A binder at this site faced a mixed chemical problem. The target offered aromatic side chains to cover, but they lay among polar backbone groups and charged residues, which are costly to shield from water unless given a partner. That target was a UEV domain-containing protein from Didymodactylos carnosus, possibly just one domain of it, and the binder was a 68-residue minibinder. All structures and effects described here were computed, and none was measured.

Target sequence: MAKQSQNEIDTMITKVKPKNRDLIRRDIMQALQRPASNLLLKINPYYFNDGSFKDLLCLAGTVAVNYKGNRYNIPIEIWLTDDHPNNPPMCYVKPTPDMYIAASANVESDGHIVIPYLKSWRHPSSDLANLIAQMSDVFGIQPPVYSNPSGANVARTPYPTQGRHI

Starting binder: MIIENVDVRFLRAFERPNGILYAVYELRHGRKSSTVTIPLGRAGQRFHSRQDRIRERLRRAARRLLRQ

The two are predicted to dock like this:
């Protein structure tokens, strides 16, 4: 699969019409160039707590983490607000059917990511590329997901070690 | 927004006396239209997969409108 071209990204930004087009374009481009993750930009409706919705730009895919010497790909979504980068993005772990959220100080039971970098988000010092790096570091220490070992009723292991096929 | 080729618009939210928050949406396709009311859960309470729940219920309502 080919990576998204700048023209494809610009088309999506133009369609959504965020308030800070040049800033958000630069931030998105820097984030997508990060070598340790596999994210794509897309447009999807985001539903707010009152049920209202807005089509938002979303970076979706995986972020790579190193946990106990092994590399894992953590499925995530990073939703950009209309006023990005002035507000922190809304970030979620999106487990596949064989994964479960490991709730902690860094991730809520619904997958909402609440790491310190997001809590202290402030433009221009905060950006998406550094956010992704922070996710890799934080989740490399304490993974946000785990899988159930095949056929066992034992305590669940943190994030699959490797070789899982589903 | 468009779900399953159906136009969807948020109309309003309201809370019933039992403390449950509801969202009302209008669906349109050609000359067909309908409204759907979706429970969001208790006001002020998070619920798991609220995004997925709303999305799936709207998808079902859109398919229902198209079948009419």
């Amino acid at each position: 699969m080919a990576k998204q071209s700048q023209n494809e990204i610009d088309t999506m930004i133009t369609k959504v019409k965020p308030k800070n087009r040049d800033l958000i374009r630069r931030d998105i481009m820097q984030a997508l160039q990060r070598p340790a993750s596999n994210l794509l930009l897309k447009i999807n409706p985001y539903y707010f707590n009152d049920g209202s919705f807005k089509d938002l730009l979303c970076l979706a895919g995986t972020v790579a983490v190193n946990y106990k010497g092994n590399r894992y790909n953590i499925p995530i979504e990073i939703w950009l607000t209309d006023d990005h980068p002035n507000n922190p993005p809304m970030c979620y772990v999106k487990p596949t059917p064989d994964m479960y959220i490991a709730a902690s100080a860094n991730v809520e039971s619904d997958g909402h990511i609440v790491i310190p970098y997001l809590k202290s988000w402030r433009h221009p010092s905060s950006d998406l590329a550094n956010l992704i790096a922070q996710m890799s570091d934080v989740f490399g220490i304490q993974p946000p997901v785990y899988s159930n070992p095949s056929g066992a009723n034992v305590a669940r292991t943190p994030y699959p070690t490797q070789g899982r096929h589903i | 927004m468009i779900i399953e080729n159906v136009d969807v618009r948020f109309l309003r939210a309201f809370e019933r006396p039992n403390g449950i928050l509801y969202a009302v949406y209008e669906l349109r396709h050609g000359r067909k239209s309908s409204t759907v009311t979706i429970p969001l859960g208790r006001a002020g309470q998070r619920f798991h997969s609220r995004q997925d729940r709303i999305r799936e219920r709207l998808r079902r309502a859109a398919r229902r409108l198209l079948r009419q």

Initially, the binder's strands brought M1, F10, Y25 and L40 against the target's D50–F53 stretch, while its helix laid Q51, I54, R55 and L58 along target Y47. Binder R46 and D52 formed salt bridges with target E108 and K94, respectively. Each candidate was made from, and compared with, the best design so far, called the parent. Mutations always refer to the binder.

## Candidate 1: L40Y/H48N

With L40Y/H48N, predicted affinity decreased. On a binder strand, L40 had rested against target D50; tyrosine extended that contact to N49 and G51 and hydrogen-bonded to the N49 backbone. In the helix, N48 kept the histidine's contact with target D110 and added a hydrogen bond through its own backbone. However, binder Y25 stopped packing against target G51, so the larger tyrosine may have crowded a useful neighbor.

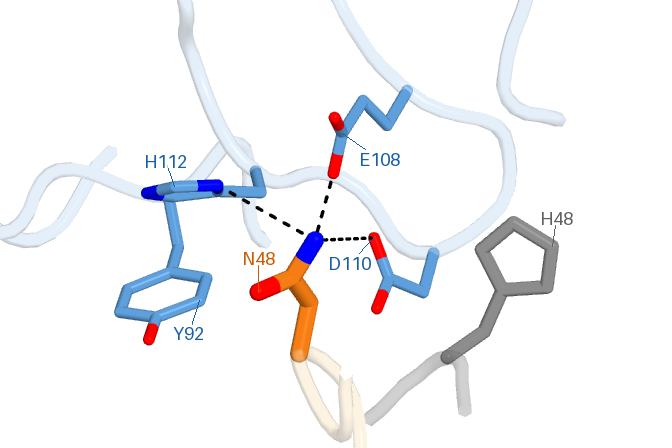
H48N near target Y92, E108, D110 and H112, with the old binder laid onto the new pose; close-ups show the old side chain gray, the new one orange and target residues blue. Only one of the repeated predictions is pictured each time, with dashes for its possible hydrogen bonds; the discussion ignores those that don't recur across predictions.

## Candidate 2: R46L/R55L

R46L/R55L was predicted to diminish binding, and no reliable placement emerged. Binder loop residue R46 had paired with target E108, while helix residue R55 had hydrogen-bonded to the target's P45 backbone and lain against Y47. Leucine side chains can supply neither charge nor hydrogen bonds, a plausible explanation, though either mutation could have been responsible.

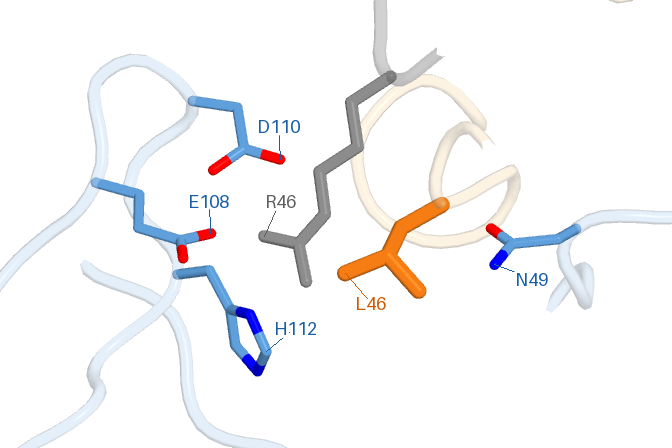
R46L near target N49, E108, D110 and H112, with the variant laid onto the earlier design's pose.

## Candidate 3: Y25F/R55Q

The Y25F/R55Q candidate came out behind in the prediction. Without its hydroxyl, binder strand residue 25 still met target F53 but lost both packing and a backbone hydrogen bond at G51. Q55 traded the arginine's bond to target P45 for one to Y47. Binder L40 also left target D50, and new contacts from binder R46 to target D110 and H112 apparently did not compensate.

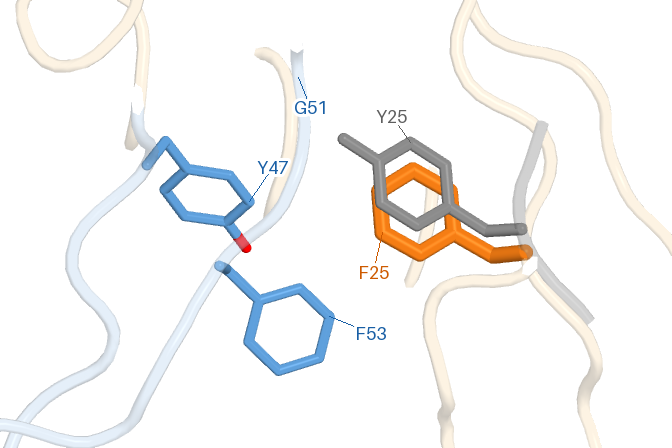
Y25F beside target Y47, G51 and F53.

## Candidate 4: F10L/R55F

Predicted binding was reduced by F10L/R55F, and the model could not position the binder with confidence. The binder's F10 ring had covered target G51, S52 and F53, which leucine may have matched poorly. Phenylalanine at 55 also could not reproduce the arginine's hydrogen bond to target P45.

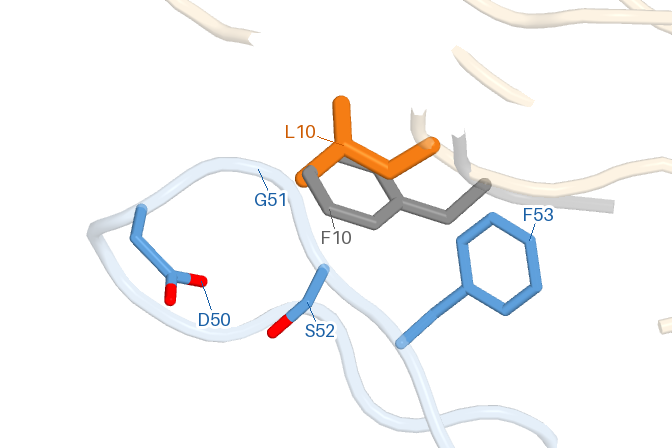
F10L beside target D50, G51, S52 and F53.

## Candidate 5: F10H/I54V

F10H/I54V was predicted to boost binding and became the parent. Histidine kept the phenylalanine's packing against target G51 and S52, gave up F53, and formed hydrogen bonds to the backbone of D50 and S52. A flat ring with polar nitrogens plausibly suited this exposed backbone better than a hydrocarbon ring did.

In the helix, the shorter V54 no longer reached target Y47 consistently. Binder R46 gained contacts with target Y92, D110 and H112, while binder Q51 lost its bond to target Y47 and its contact with Y46, and binder M1 left target P45. The histidine offered the more obvious explanation, but it was not tested alone.

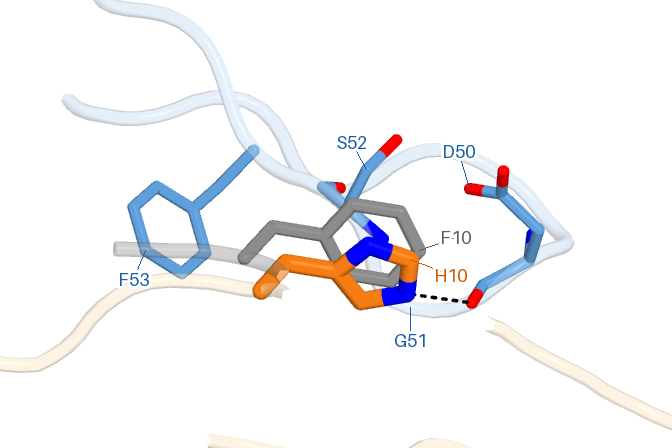
F10H beside target D50, G51, S52 and F53.

## Candidate 6: Y25L/L40G

Y25L/L40G was predicted to destabilize the complex. Binder Y25 had bonded to target G51 and covered F53, and L40 had lain against target D50 and G51. Their smaller replacements only grazed the target. The binder moved, bringing its L21 against target N49 and D50 but breaking the salt bridges of its R46. Removing so much side chain probably left this patch poorly supported.

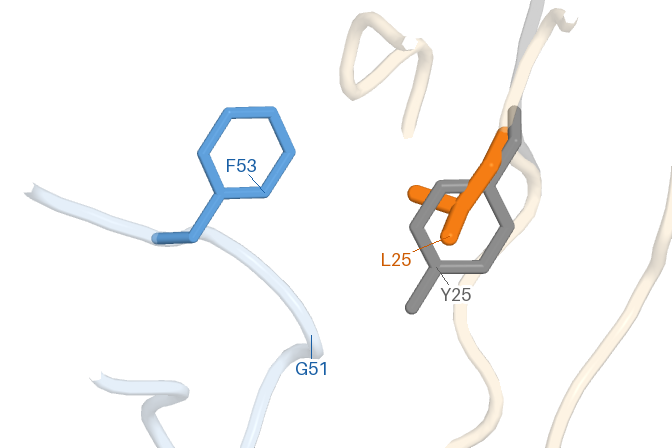
Y25L beside target G51 and F53.

## Candidate 7: L21Y/S49D

Predicted affinity increased greatly with L21Y/S49D, which was carried forward as the parent. Yet neither new residue touched the target consistently. Binder strand residue L21 had only brushed target N49 and D50, and helix residue S49 had hydrogen-bonded to the backbone of target D110.

Instead, the binder settled differently. Its R46 exchanged target Y92, E108 and D110 for I101, its V8 reached target F53, and its M1 regained target P45. In this arrangement, binder F47 sat against target Y46, W79 and Y92, and binder V54 and Q51 engaged target Y47 again. Repulsion between binder D49 and target D110 might have encouraged the move, but the contacts did not establish which mutation mattered.

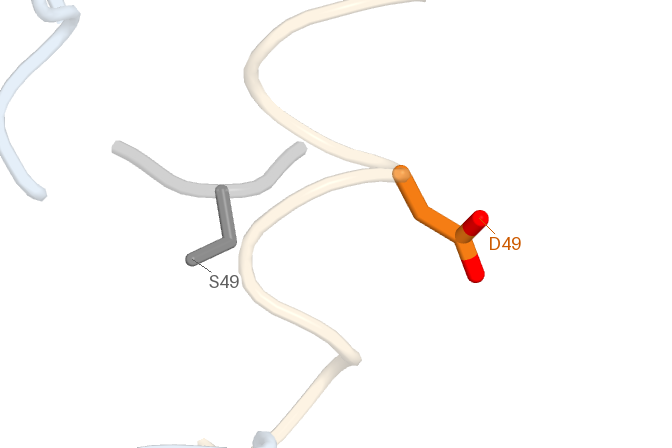
S49D, with the old binder laid onto the new pose and no target residue close enough to be drawn.

## Candidate 8: L40I/L58F

L40I/L58F came out far behind in the prediction. Both positions kept their partners: target D50 and G51 for residue 40, and target Y47 for helix residue 58. Binder R50, however, lost its packing and backbone hydrogen bond with target F48. The altered shapes may have nudged the helix, although the contacts hardly explained so large a drop.

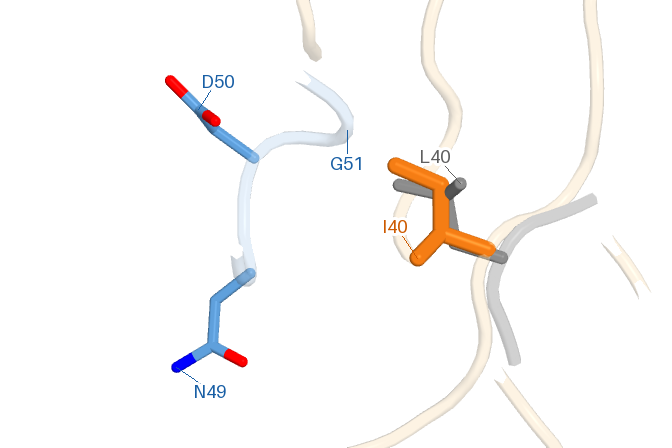
L40I beside target N49, D50 and G51.

## Candidate 9: R50K/V54N

For R50K/V54N, predicted binding was sharply reduced. From the binder's helix, R50 had hydrogen-bonded to the backbone of target Y47 and F48 and also to N49. Lysine kept the charge but made no lasting contact, whereas N54 still touched target Y47 as valine had. This suggested that arginine's broad, flat group of hydrogen-bond donors mattered more than charge alone, though burying a polar asparagine may also have carried a cost.

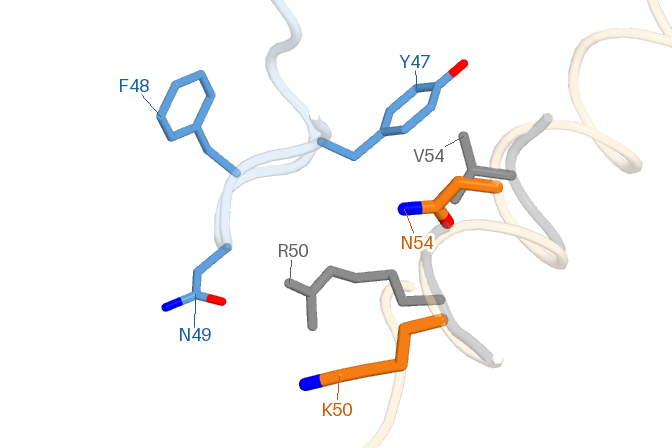
R50K and V54N beside target Y47, F48 and N49.

## Candidate 10: R50H/Q51L

R50H/Q51L was predicted to diminish binding greatly, leaving the binder's position uncertain. Both original helix residues had hydrogen-bonded to the backbone of target Y47. Histidine is shorter than arginine and leucine has no polar tip, so the pair probably could not maintain that network.

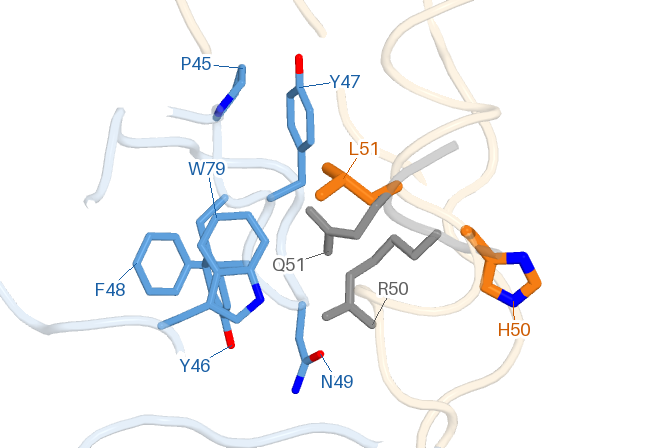
R50H and Q51L near target Y46, Y47, F48 and N49, with the variant laid onto the earlier design's pose.

## Candidate 11: Q45H/F47M

Predicted affinity decreased steeply with Q45H/F47M. Binder loop residue 45 was marginal before and after, skimming target D110 and then N49. F47, in contrast, had nestled among target Y46, W79 and Y92, with a backbone-to-backbone hydrogen bond to D110. Methionine went instead to target Y47, F48 and N49, while binder H48 lost target E77 and binder R50 lost its bond to target Y47. The aromatic cluster seemed to suit a rigid ring better than a flexible chain.

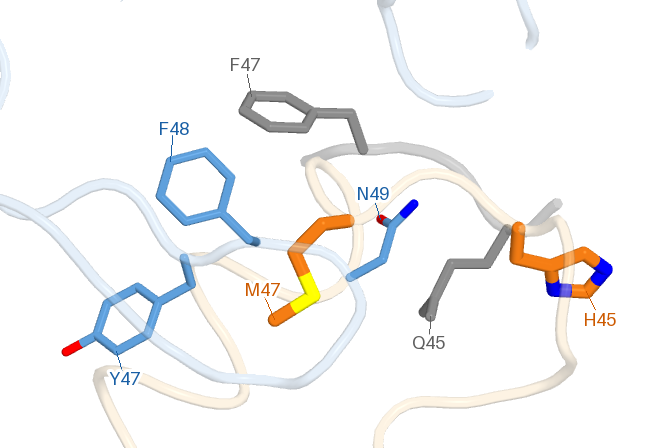
F47M and Q45H with target Y47, F48 and N49, the old binder laid onto the new pose.

## Candidate 12: H10L/Q51F

H10L/Q51F was predicted to destabilize the complex severely, and it yielded no trustworthy arrangement. Binder H10 had bonded to the backbone of target D50 and S52, and binder Q51 to that of target Y47. Two hydrocarbon side chains presumably left those polar groups without partners.

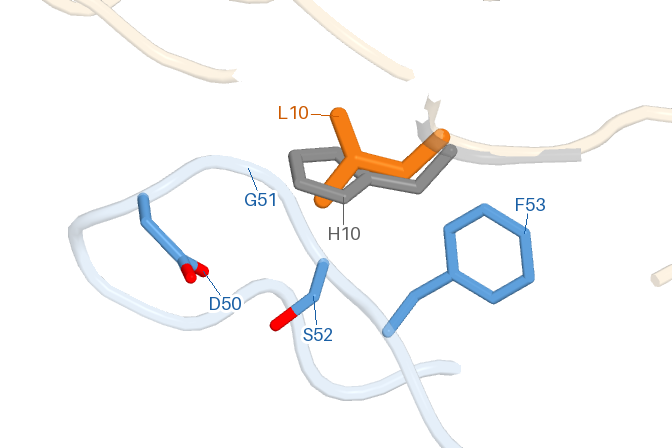
H10L near target D50, G51, S52 and F53, with the variant laid onto the earlier design's pose.

## Candidate 13: Y25L/F47W

The prediction put Y25L/F47W far behind the parent, with no dependable binding mode. Leucine removed the ring and hydroxyl that binder Y25 had presented to target F53 and G51. Tryptophan may have been too large for the space among target Y46, W79 and Y92, but Y25L had already appeared in a losing candidate, so that remained uncertain.

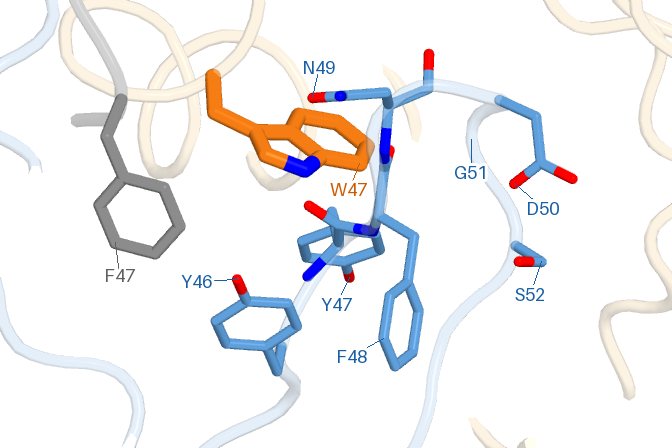
F47W near the target's Y46–S52 stretch, with the variant laid onto the earlier design's pose.

## Candidate 14: M1Q/Q51A

With M1Q/Q51A, predicted binding was reduced. Binder strand residue M1 had covered target P45 and F53, whereas the more polar glutamine merely brushed target D55. Alanine at 51 still touched target Y47 but lost the hydrogen bond. Binder R50 and L58 also lost packing against target F48 and Y47, respectively, suggesting a less snug helix.

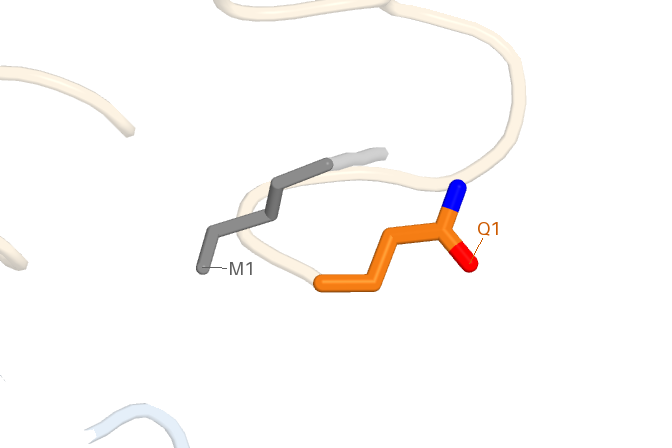
M1Q, with the old binder laid onto the new pose and no target residue close enough to be drawn.

## Candidate 15: L40I/Q51L

L40I/Q51L brought a large decrease in predicted affinity, and the binder could not be placed reliably. Isoleucine at 40 had preserved the contacts with target D50 and G51 in candidate 8, which pointed toward the loss of binder Q51's bond to target Y47. That earlier candidate had also fared badly, however, so L40I could not be cleared.

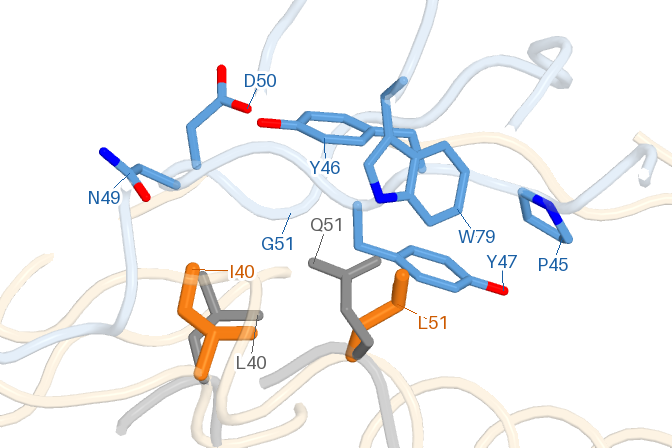
L40I and Q51L near target Y47, N49, D50 and G51, with the variant laid onto the earlier design's pose.

## Candidate 16: H10N/R55Y

H10N/R55Y was predicted to diminish binding substantially. Asparagine kept the histidine's packing along target G51–F53 but bonded to the G51 backbone instead of D50 and S52. Binder residue 55, by now peripheral, stayed so as tyrosine. Binder L40, R46 and R50 each lost a contact too. Polarity alone therefore seemed insufficient at position 10, where the placement of the hydrogen bonds may have mattered.

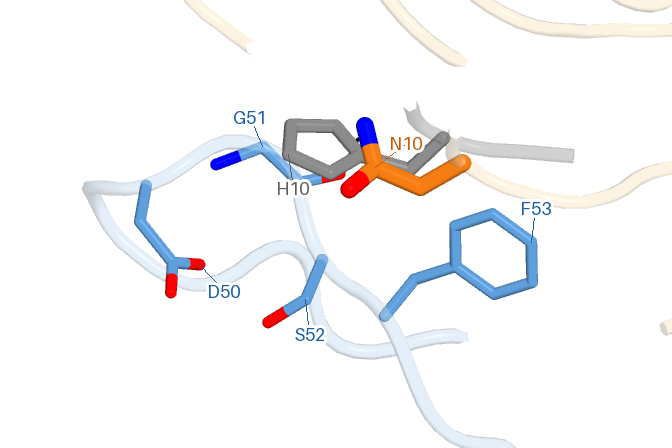
H10N beside target D50, G51, S52 and F53.

## Candidate 17: Y25F/Q51F

Predicted binding was strongly reduced with Y25F/Q51F, and the modelled arrangement was unreliable. The mutations removed the groups through which binder Y25 and Q51 had bonded to the backbone of target G51 and Y47. As in earlier candidates, hydrophobic surface appeared to be a poor substitute at these positions.

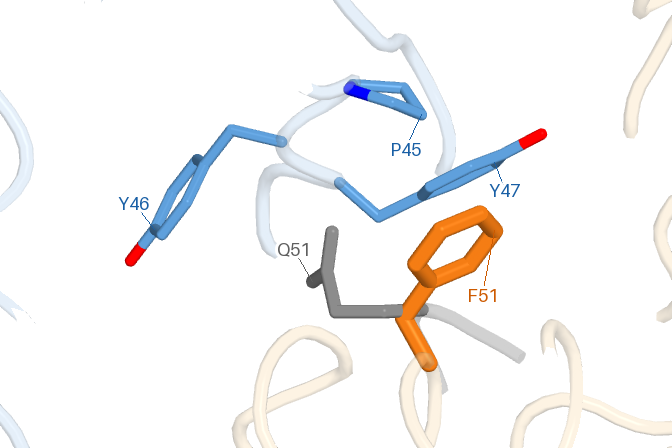
Q51F beside target P45, Y46 and Y47.

## What the predictions favored

The best design was candidate 7, carrying F10H/L21Y/S49D/I54V relative to the start. It came out far ahead of the starting binder in the prediction, with a confidently modelled interface.

Final binder: MIIENVDVRHLRAFERPNGIYYAVYELRHGRKSSTVTIPLGRAGQRFHDRQDRVRERLRRAARRLLRQ

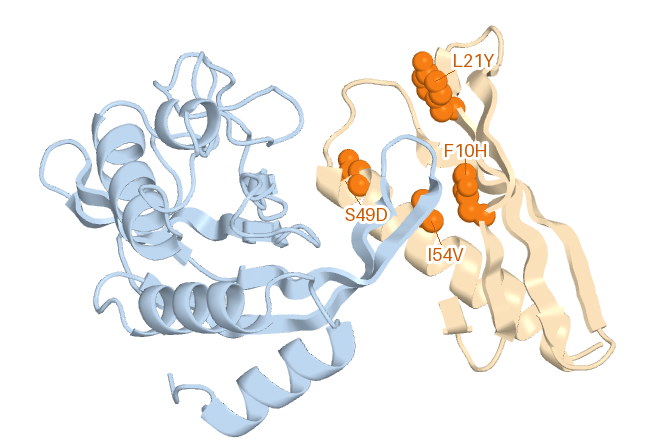
The whole final complex, with the target pale blue, the binder pale orange and side chains that differ from the start as orange spheres.

Because mutations came in pairs, preferences at single positions were inferences. Above all, the predictions favored side chains that packed against the target's Y47–F53 segment while hydrogen-bonding to its backbone. On the binder, that meant histidine at 10 for target D50 and S52, tyrosine at 25 for G51, arginine at 50 for Y47–N49, and glutamine at 51 for Y47.

Around these, the favored binder supplied hydrophobic cover: F47 against target Y46, W79 and Y92; M1 and V8 against target F53; L40 against target D50 and G51; and V54 and L58 against target Y47. Binder H48 added a hydrogen bond to target E77. Binder Y21 and D49 were worth keeping as a pair, although any benefit appeared indirect.

The predictions argued against replacing the polar anchors with hydrocarbon side chains, especially leucine or phenylalanine at binder position 51, and against reshaping binder L40 or F47. Even conservative swaps, such as arginine to lysine at 50 or tyrosine to phenylalanine at 25, appeared only in losing candidates, suggesting that this target needed polar groups of the right reach and geometry.